# Sequence changes in a nanobody modelled against a Bacillota acyl-CoA thioesterase

## Starting design and its placement

The target was an acyl-CoA thioesterase from Bacillota, an enzyme of a family that cleaves acyl-CoA thioesters; the chain shown may be one domain of it.

Target sequence: MIMTKRWQDSYTEQVQILMPEHINGANRLFGGRLLSWIDVVAAVTARRHSGYDVTTACVDHLQFLGPAHMNDTVLLTGRITWTGRTSMEVRVDTYTETRGVRKHVNRAYLVMVAIDENETPVKVPSLLIETEEDKAEWEAAEKRKEERNRKRAEG

The binder was a nanobody, and each chain is numbered sequentially from its first residue.

Starting nanobody sequence: EVQLVESGGGLVQAGDSLRLSCTASGRTLSIRAMAWFRQAPGKEREFVSVIRWIDGSTDYADSVRGRFSISADSAKNTVYLQMNSLKPEDTAVYYCAVRLNFSFRLSRREGSYSHWGQGTQVTVSS

Folding the sequences together gives this model.
Amino acid sequence: MIMTKRWQDSYTEQVQILMPEHINGANRLFGGRLLSWIDVVAAVTARRHSGYDVTTACVDHLQFLGPAHMNDTVLLTGRITWTGRTSMEVRVDTYTETRGVRKHVNRAYLVMVAIDENETPVKVPSLLIETEEDKAEWEAAEKRKEERNRKRAEG
Amino acid sequence: EVQLVESGGGLVQAGDSLRLSCTASGRTLSIRAMAWFRQAPGKEREFVSVIRWIDGSTDYADSVRGRFSISADSAKNTVYLQMNSLKPEDTAVYYCAVRLNFSFRLSRREGSYSHWGQGTQVTVSS
Repeated sequence: MIMTKRWQDSYTEQVQILMPEHINGANRLFGGRLLSWIDVVAAVTARRHSGYDVTTACVDHLQFLGPAHMNDTVLLTGRITWTGRTSMEVRVDTYTETRGVRKHVNRAYLVMVAIDENETPVKVPSLLIETEEDKAEWEAAEKRKEERNRKRAEG
Repeated sequence: EVQLVESGGGLVQAGDSLRLSCTASGRTLSIRAMAWFRQAPGKEREFVSVIRWIDGSTDYADSVRGRFSISADSAKNTVYLQMNSLKPEDTAVYYCAVRLNFSFRLSRREGSYSHWGQGTQVTVSS
């Protein structure tokens, strides 16, 4: 197993065209559909990093903002921001493109866990921290993890 | 939280058909797969069928493949199990289950499903 990987090694893009079944009566992207696309992009990103199937452990900081129109292009991007022993955080950015104008409309963070054929967690490669931006993303991910742990303890 | 309500069970004769429904309510945006399991008296609960929400992929236990068909209406958060050519061996309580985390696999394992319905009885007489 490769012991360390760069986030660029697993970077993932997915493009969708908005169809009538994707849009509600208020001309907005159907929220459950977007969540499903985000989850898949995160899962592909994490599978590429880990080399194993993955499952979503939690979704954090999901915000769906803004209008969507039929025939808009939706672009989703996924990158690893942080790794633990068996887990990975993936940042998923969502953009819409209308008449050639791209707008950032959502950023979500998902914690993915690598699993074997028995759905038992397995070790993942470490993430190489190369730039100040990589370090900042790692540190922010650790703060998100601490906040999740604090909320879980309070509940 | 997610609540599941099964319906459509009953008493039928061998060879008949029956359609089960399961409707999810509550925090349904997290639904990733829905499955049917069944438990006959004195036996362990066993996998019947599953459908993955995003793409409609399905899997079936060998004992029901070709006779049962699972489908979903995601707008209504409802899964259906069409059971054709019913046999006395299909007699069981049928449970609906939901998976709230994404997986590339269509899992047959009970542990992959976090919330369960109360079950609906299906009885097939000879």

Structures and outcomes alike were computed: the effect of each sequence change was inferred from how a structure prediction model rated the interface, and nothing was measured.

In the starting model, the nanobody sat over a target helix (Ser36 to Arg47), a neighboring strand (Val54 to Val59) and a loop (Ile115 to Thr120). CDR3 made most of the contacts. Its Phe102 and Phe104 lay against the helix, the former on Asp39, Val40 and Ala43 and the latter on Ala43, Val44 and Arg47. Asn101 reached target Thr55 and Thr56, while Arg99, Arg105, Ser107, Arg109 and Ser112 made polar contacts around Asp53 and the loop. From CDR1, Arg32 formed a salt bridge with target Asp39 and Leu29 touched Gly32; from CDR2, Ile54 covered Ser36 and Val40.

## Ile54Val/Phe104Val/Ser107Asp

This mutant shortened Ile54, which lay on target Ser36 and Val40, and Phe104, which covered Ala43, Val44 and Arg47. It also replaced Ser107, hydrogen-bonded to target Glu119, with an acid. The combination was strongly disfavored by the calculation, and the parent sequence was kept. The new side chains could not be placed reliably. Setting Asp107 near the like-charged Glu119 may have contributed, but the three substitutions were not separated.

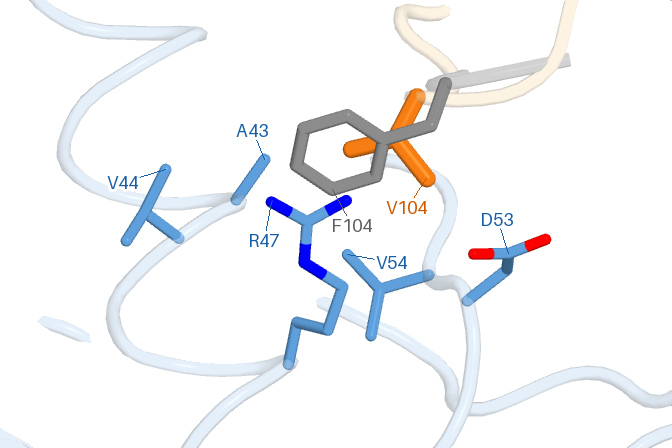
Close-up of Phe104Val with target residues Ala43, Val44, Arg47, Asp53 and Val54; the old side chain is gray, the new one orange and the target blue. Each close-up shows one of several predicted models, with close polar atoms joined by dashes; a bond that most other predictions lack is treated as absent in the text.

## Ile54Phe

Here CDR2 residue Ile54, in contact with target Ser36 and Val40, became a larger aromatic residue. Predicted binding was stronger, and Phe54 was carried into the parent sequence. The ring rested on Val40 but no longer on Ser36, and the backbone of Phe102 gained a hydrogen bond to target Thr56. Such modest changes explained the gain only weakly.

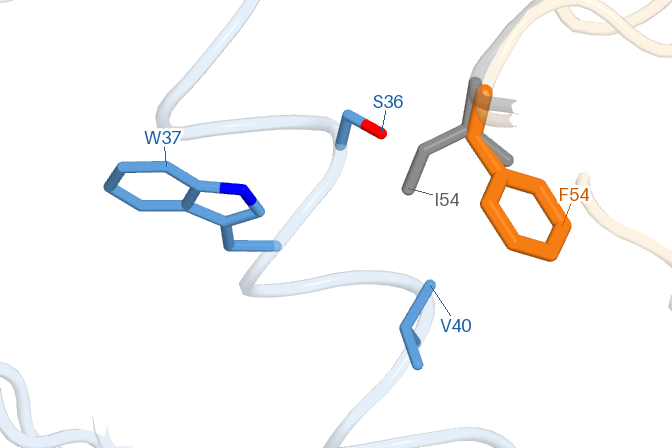
Close-up of Ile54Phe with target residues Ser36, Trp37 and Val40.

## Leu29Asn/Phe102Ile

Leu29, in CDR1, touched target Gly32. Phe102, in CDR3, lay on Asp39, Val40 and Ala43, while its backbone hydrogen-bonded to Thr55 and Thr56. Changing both was predicted to diminish binding severely, so neither substitution was retained. No dependable placement emerged for either new residue, and this mutant alone could not show which one mattered.

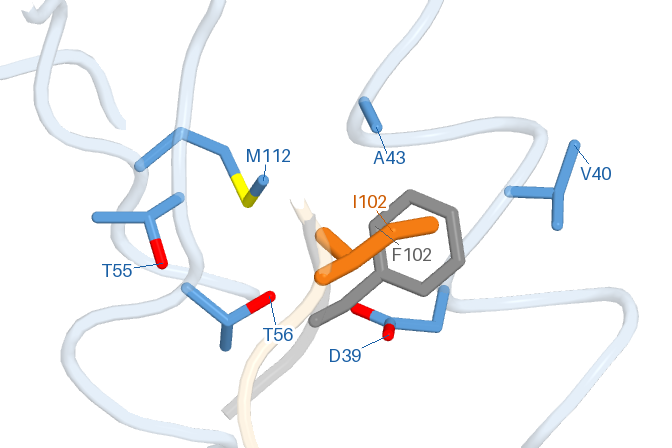
Close-up of Phe102Ile with target residues Asp39, Val40, Ala43, Thr55, Thr56 and Met112.

## Phe102Ile

The same Phe102 was then changed alone, exchanging an aromatic ring over target Asp39, Val40 and Ala43 for a smaller branched aliphatic chain. The calculation again disfavored the mutant by a wide margin, and Phe102 stayed. With a single substitution, the loss could be assigned to this position. Ile102 had no reliable modelled placement; a likely reason is that it lacked the size and aromatic character of Phe.

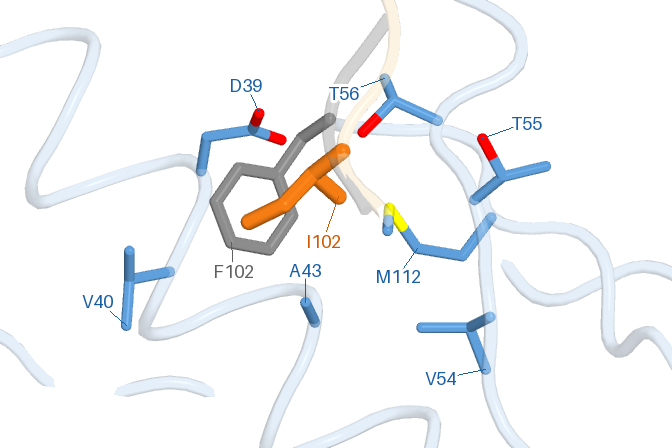
Close-up of Phe102Ile with target residues Asp39, Val40, Ala43, Val54, Thr55, Thr56 and Met112.

## Leu29Asn/Ser107Arg

Leu29 again gave way to Asn, this time together with a change of Ser107, which hydrogen-bonded to target Glu119, to a long, positively charged residue. This pair was favored by the calculation, and both substitutions entered the parent sequence. Arg107 formed a salt bridge with target Asp53, hydrogen-bonded to the backbone of Glu117 and lay against Glu119. Asn29 came only marginally near Gly32 and Leu35. Elsewhere, hydrogen bonds from Asn101 to Thr55, from the Phe102 backbone to that of Thr56, and from Arg105 to the backbone of Asp116 disappeared. Arg's charge plausibly suited this acidic area, although the two changes were not tested apart.

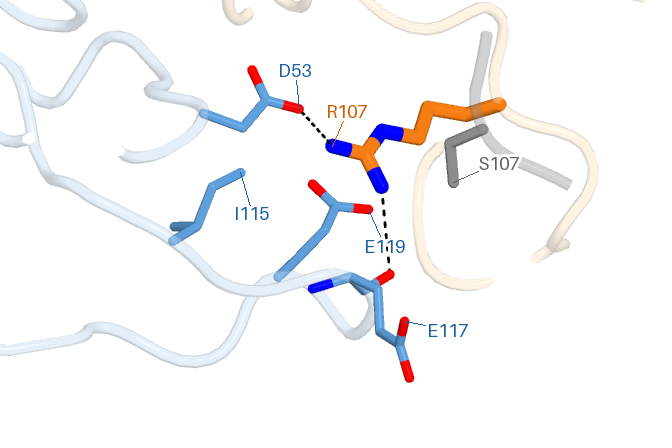
Close-up of Ser107Arg with target residues Asp53, Ile115, Glu117 and Glu119.

## Asn29Ser/Phe54Asp/Asn101Phe

Three positions changed together: Asn29, with its marginal contacts; Phe54, resting on target Val40; and Asn101, hydrogen-bonded to the backbone of Thr56. Predicted binding was stronger, and all three substitutions were carried forward. The nanobody shifted on the target. Phe101 now covered Thr56 and Val59, whereas Ser29 and Asp54 had no lasting target contact. Arg32 kept its salt bridge with Asp39 and gained contact with Ser36, including a hydrogen bond to its backbone; the Phe102 backbone gained a hydrogen bond to Asp39. Arg99 lost its links to Thr55 and Glu119. The nonpolar match between Phe101 and Val59 may have helped, but no single substitution could be credited.

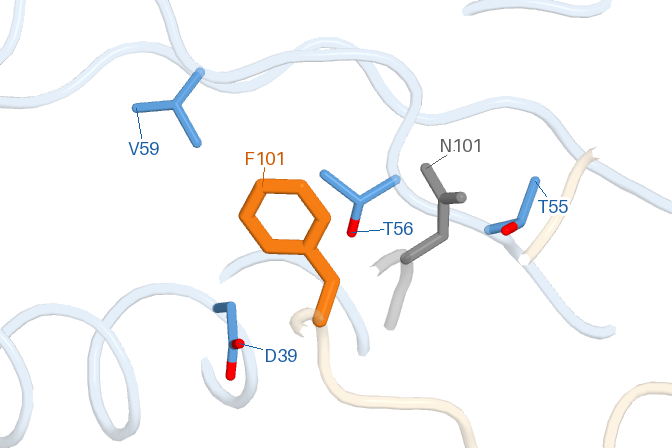
Close-up of Asn101Phe with target residues Asp39, Thr55, Thr56 and Val59.

## Ser30Ala/Arg32Tyr/Arg105Ser

Ser30 made no steady target contact, while Arg32 bridged to Asp39 and held Ser36. Arg105 was only loosely near Asp53 and Glu117. Replacing all three was strongly disfavored, leaving the parent sequence unchanged. Ala30 and Tyr32 made no lasting contact, though Ser105 hydrogen-bonded to target Asp53. New contacts also appeared from Arg99 to Thr55, Phe101 to Asp39 and Phe104 to Asp53. Loss of the positive charge opposite Asp39 is a plausible cause, not an isolated one.

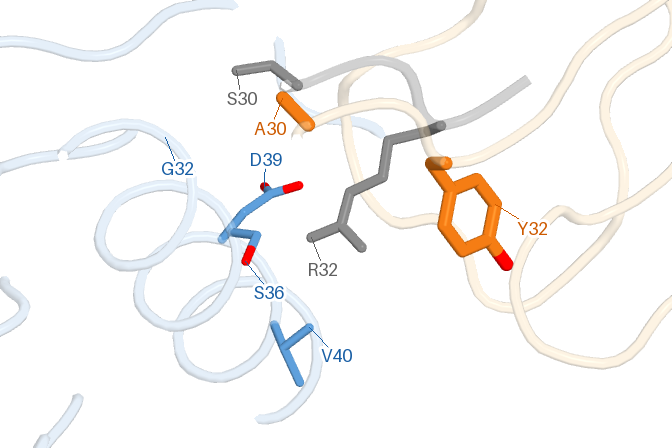
Close-up of Ser30Ala and Arg32Tyr with target residues Gly32, Ser36, Asp39 and Val40.

## Phe102Ile in the shifted pose

Phe102 was again replaced alone, now in a parent where it covered target Asp39, Val40 and Ala43 and its backbone hydrogen-bonded to Asp39. Predicted binding was much weaker, and Phe was retained. Ile102 could not be placed with confidence. The aromatic ring thus appeared important in both parent poses, consistent with its greater size.

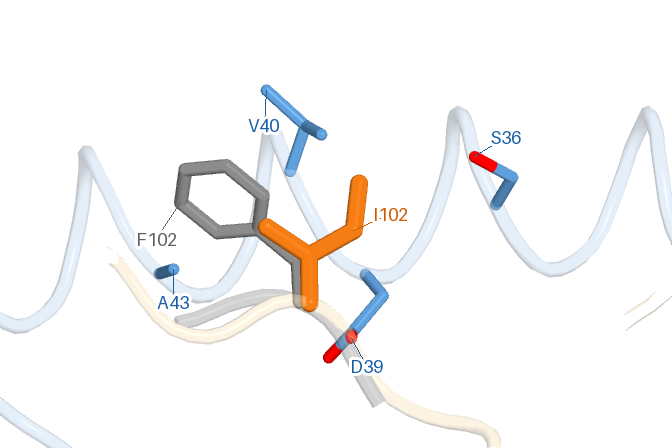
Close-up of Phe102Ile with target residues Ser36, Asp39, Val40 and Ala43.

## Phe102His/Arg109Val

This mutant put a smaller, more polar ring at position 102, over Asp39, Val40 and Ala43. It also removed Arg109, which lay against Glu119 and hydrogen-bonded to Thr120 and the backbone of Asn118. It was predicted to diminish binding greatly, and the parent sequence stood. Neither replacement had a trustworthy position. His is a poorer match than Phe for nonpolar Val40 and Ala43, but the loss of Arg109 may also have counted.

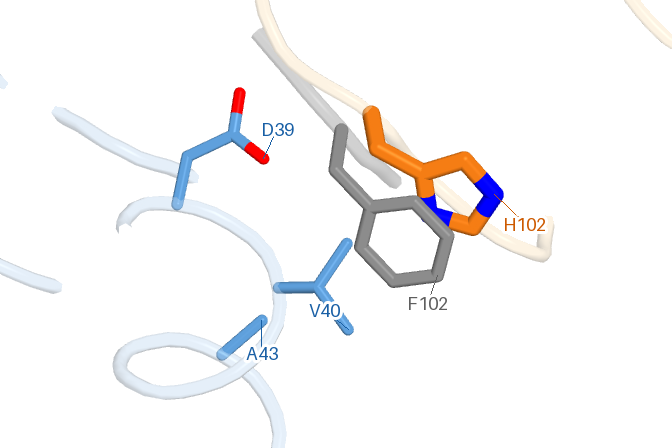
Close-up of Phe102His with target residues Asp39, Val40 and Ala43, the variant laid onto the earlier design's pose.

## Asp54Phe

Asp54, which had no steady target contact, was returned to Phe with everything else held fixed. The calculation strongly disfavored the change, and Asp54 remained. Phe54 did settle on target Val40, and Arg99 regained a hydrogen bond to Thr55, but Phe102 no longer lay against Asp39. The same Phe had been favored over Ile in an earlier parent, so its value depended on the surrounding sequence. The contacts do not fully explain the reversal.

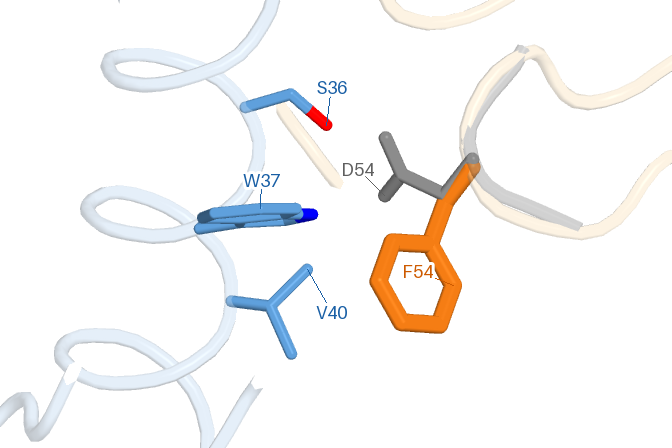
Close-up of Asp54Phe with target residues Ser36, Trp37 and Val40, the old binder laid onto the new pose.

## Phe102Thr/Phe104Arg

Both aromatic residues facing the helix were replaced: Phe102, over Asp39, Val40 and Ala43, and Phe104, over Ala43, Val44, Arg47 and strand residue Val54. Predicted binding was far weaker, and neither change was kept. No reliable placement was found for Thr102 or Arg104. Two polar side chains probably suited this largely nonpolar patch poorly, and Arg104 would also have faced the like charge of target Arg47.

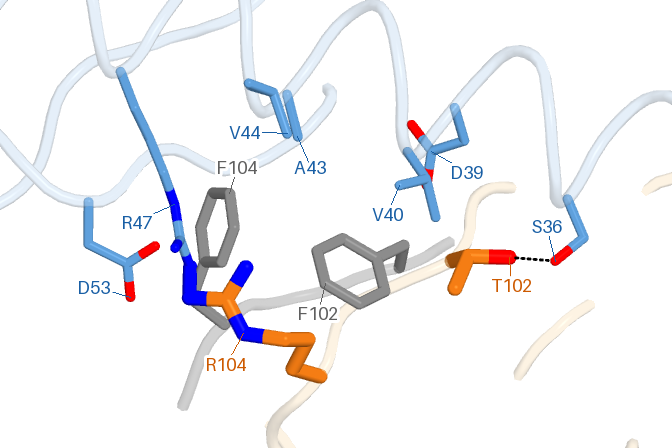
Close-up of Phe102Thr and Phe104Arg with target residues Ser36, Asp39, Val40, Ala43, Val44, Arg47 and Asp53.

## Ser30Leu/Arg32Tyr

Ser30, without a steady contact, became a larger nonpolar residue, while Arg32 again lost its charge and with it the means to bridge to target Asp39. The mutant was heavily disfavored, and the parent sequence did not change. Leu30 touched Gly32, but Tyr32 found no steady partner. Contacts gained by Arg99 with Thr55, Phe101 with Asp39 and Arg105 with Asp53 did not compensate in the prediction. Loss of the Arg32 charge again fits the result, without being proved by it.

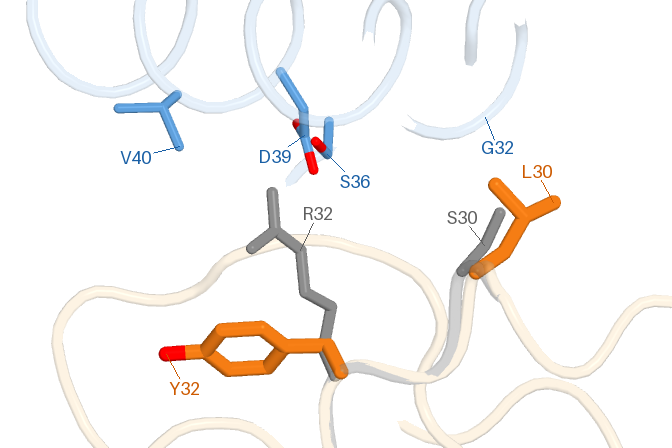
Close-up of Ser30Leu and Arg32Tyr with target residues Gly32, Ser36, Asp39 and Val40.

## Arg107Gly/Arg109Ser

Two CDR3 arginines were cut back. Arg107 bridged to target Asp53, hydrogen-bonded to the backbone of Val54 and lay on Glu119; Arg109 engaged Asn118, Glu119 and Thr120. This was predicted to diminish binding sharply, and both arginines stayed. Gly107 kept only a backbone hydrogen bond to Glu119, and Ser109 made slight contact with the same residue. Arg105 took up a salt bridge with Asp53, while Phe104 gained contacts with Asp53 and Val54 but left Val44. Removing two positive charges beside acidic residues is a reasonable explanation for the pair.

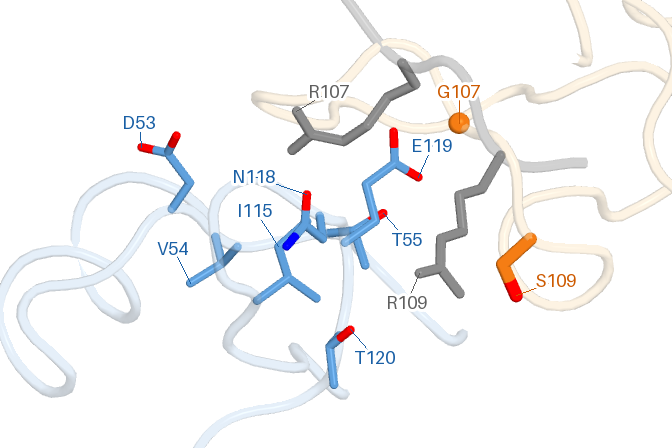
Close-up of Arg107Gly and Arg109Ser with target residues Asp53, Val54, Thr55, Ile115, Asn118, Glu119 and Thr120.

## Arg32Tyr/Arg107Leu

One arginine was removed from each side of the interface: Arg32, paired with target Asp39, and Arg107, paired with Asp53. The calculation disfavored the result by a large margin, so the parent sequence was retained. Neither Tyr32 nor Leu107 was placed dependably. Both substitutions gave up a charge opposite an acid, which may account for the loss jointly.

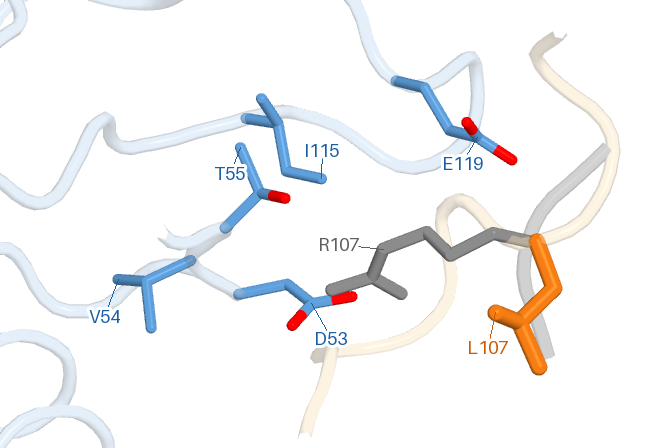
Close-up of Arg107Leu with target residues Asp53, Val54, Thr55, Ile115 and Glu119, the variant laid onto the earlier design's pose.

## Ser30Asp/Phe104Leu

Ser30, which had no steady contact, gained a negative charge, and Phe104, over Ala43, Val44, Arg47 and Val54, became a smaller aliphatic residue. Predicted binding was much weaker, and neither substitution was adopted. The model gave no firm position for either. Leu104 remained nonpolar, so the loss of aromatic bulk may have mattered, though Asp30 cannot be excluded as the cause.

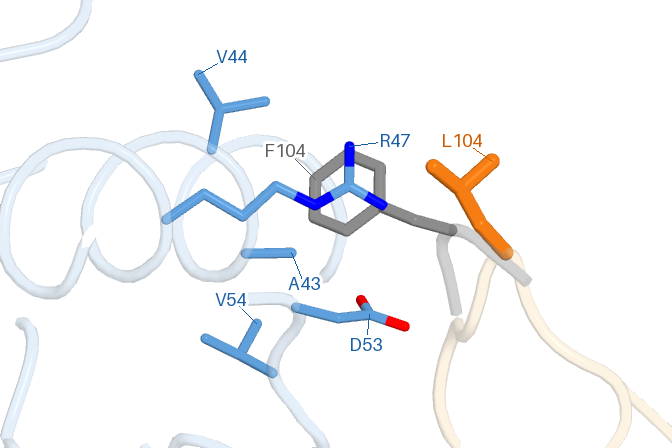
Close-up of Phe104Leu with target residues Ala43, Val44, Arg47, Asp53 and Val54.

## Arg32Gly/Arg107Asn

The arginines facing target Asp39 and Asp53 were replaced again, one by a residue with no side chain and the other by a short, neutral polar one. The pair was strongly disfavored, and the parent sequence was kept. The nanobody adopted a different pose, in which Gly32 had no steady contact and Asn107 hydrogen-bonded to target Thr55. Loss of both charged pairings is the simplest inference.

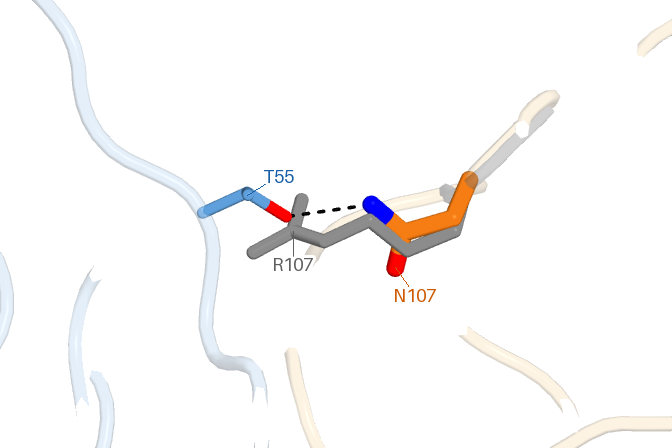
Close-up of Arg107Asn with target residue Thr55, the old binder laid onto the new pose.

## Phe104Gly/Arg107Tyr

Phe104 lost its entire side chain over Ala43, Val44, Arg47 and Val54, while Arg107, the partner of Asp53, became a neutral aromatic residue. The mutant was predicted to bind far more weakly, and the parent sequence remained in place. Neither new residue was positioned reliably. Lost nonpolar cover and lost charge could each have contributed.

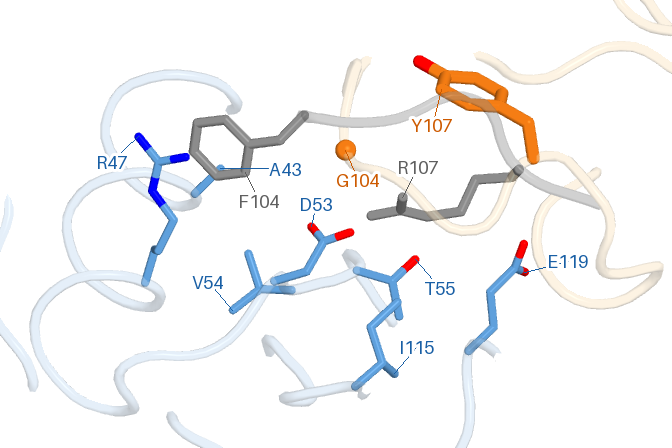
Close-up of Phe104Gly and Arg107Tyr with target residues Ala43, Arg47, Asp53, Val54, Thr55, Ile115 and Glu119, the variant laid onto the earlier design's pose.

## Final sequence and what the target favors

The overall best was the Asn29Ser/Phe54Asp/Asn101Phe mutant. Relative to the starting design it carried Leu29Ser, Ile54Asp, Asn101Phe and Ser107Arg, and its predicted binding was far stronger.

Final nanobody sequence: EVQLVESGGGLVQAGDSLRLSCTASGRTSSIRAMAWFRQAPGKEREFVSVIRWDDGSTDYADSVRGRFSISADSAKNTVYLQMNSLKPEDTAVYYCAVRLFFSFRLRRREGSYSHWGQGTQVTVSS

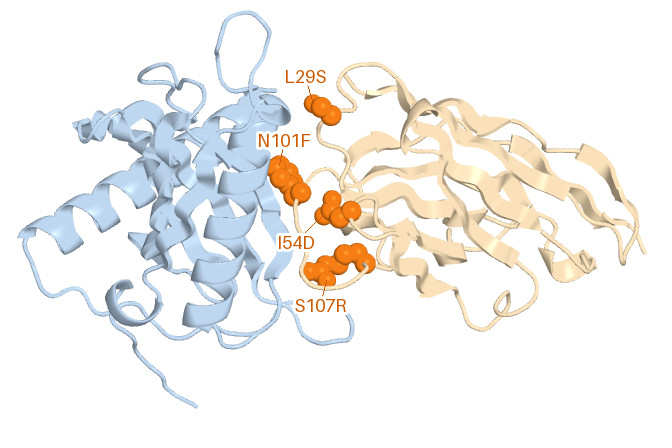
The whole final complex, with the target pale blue, the binder pale orange and the side chains that differ from the start shown as orange spheres.

The predictions favor a binder that covers the target's helix with aromatic side chains and meets its acidic residues with arginines. Position 102 was the clearest case: Phe lay over Asp39, Val40 and Ala43, and Ile alone was strongly disfavored in two parents. His and Thr also failed there, though in company. Phe is likewise the safer choice at 104, over Ala43, Val44, Arg47 and Val54; Val, Leu, Gly and Arg all accompanied large losses, but never alone. Phe101, against Thr56 and Val59, came with a gain shared among three substitutions.

Arginine appears suited to position 32, facing Asp39, to position 107, facing Asp53 and Glu119, and to position 109, beside Asn118, Glu119 and Thr120. Every mutant that removed one of these arginines was strongly disfavored, yet each carried another change, so their separate contributions remain uncertain. An acid at 107, near Glu119, is also best avoided on present evidence.

Position 54 calls for caution. Phe was favored over Ile in the first parent, but Asp was clearly favored over Phe in the last, despite making no steady contact. Added contact there was no guarantee of stronger predicted binding. Positions 29 and 30 touched the target little, and their preferences were never isolated. For this target, the predictions favor preserving the aromatic and arginine contacts first, and retesting peripheral positions whenever the pose shifts.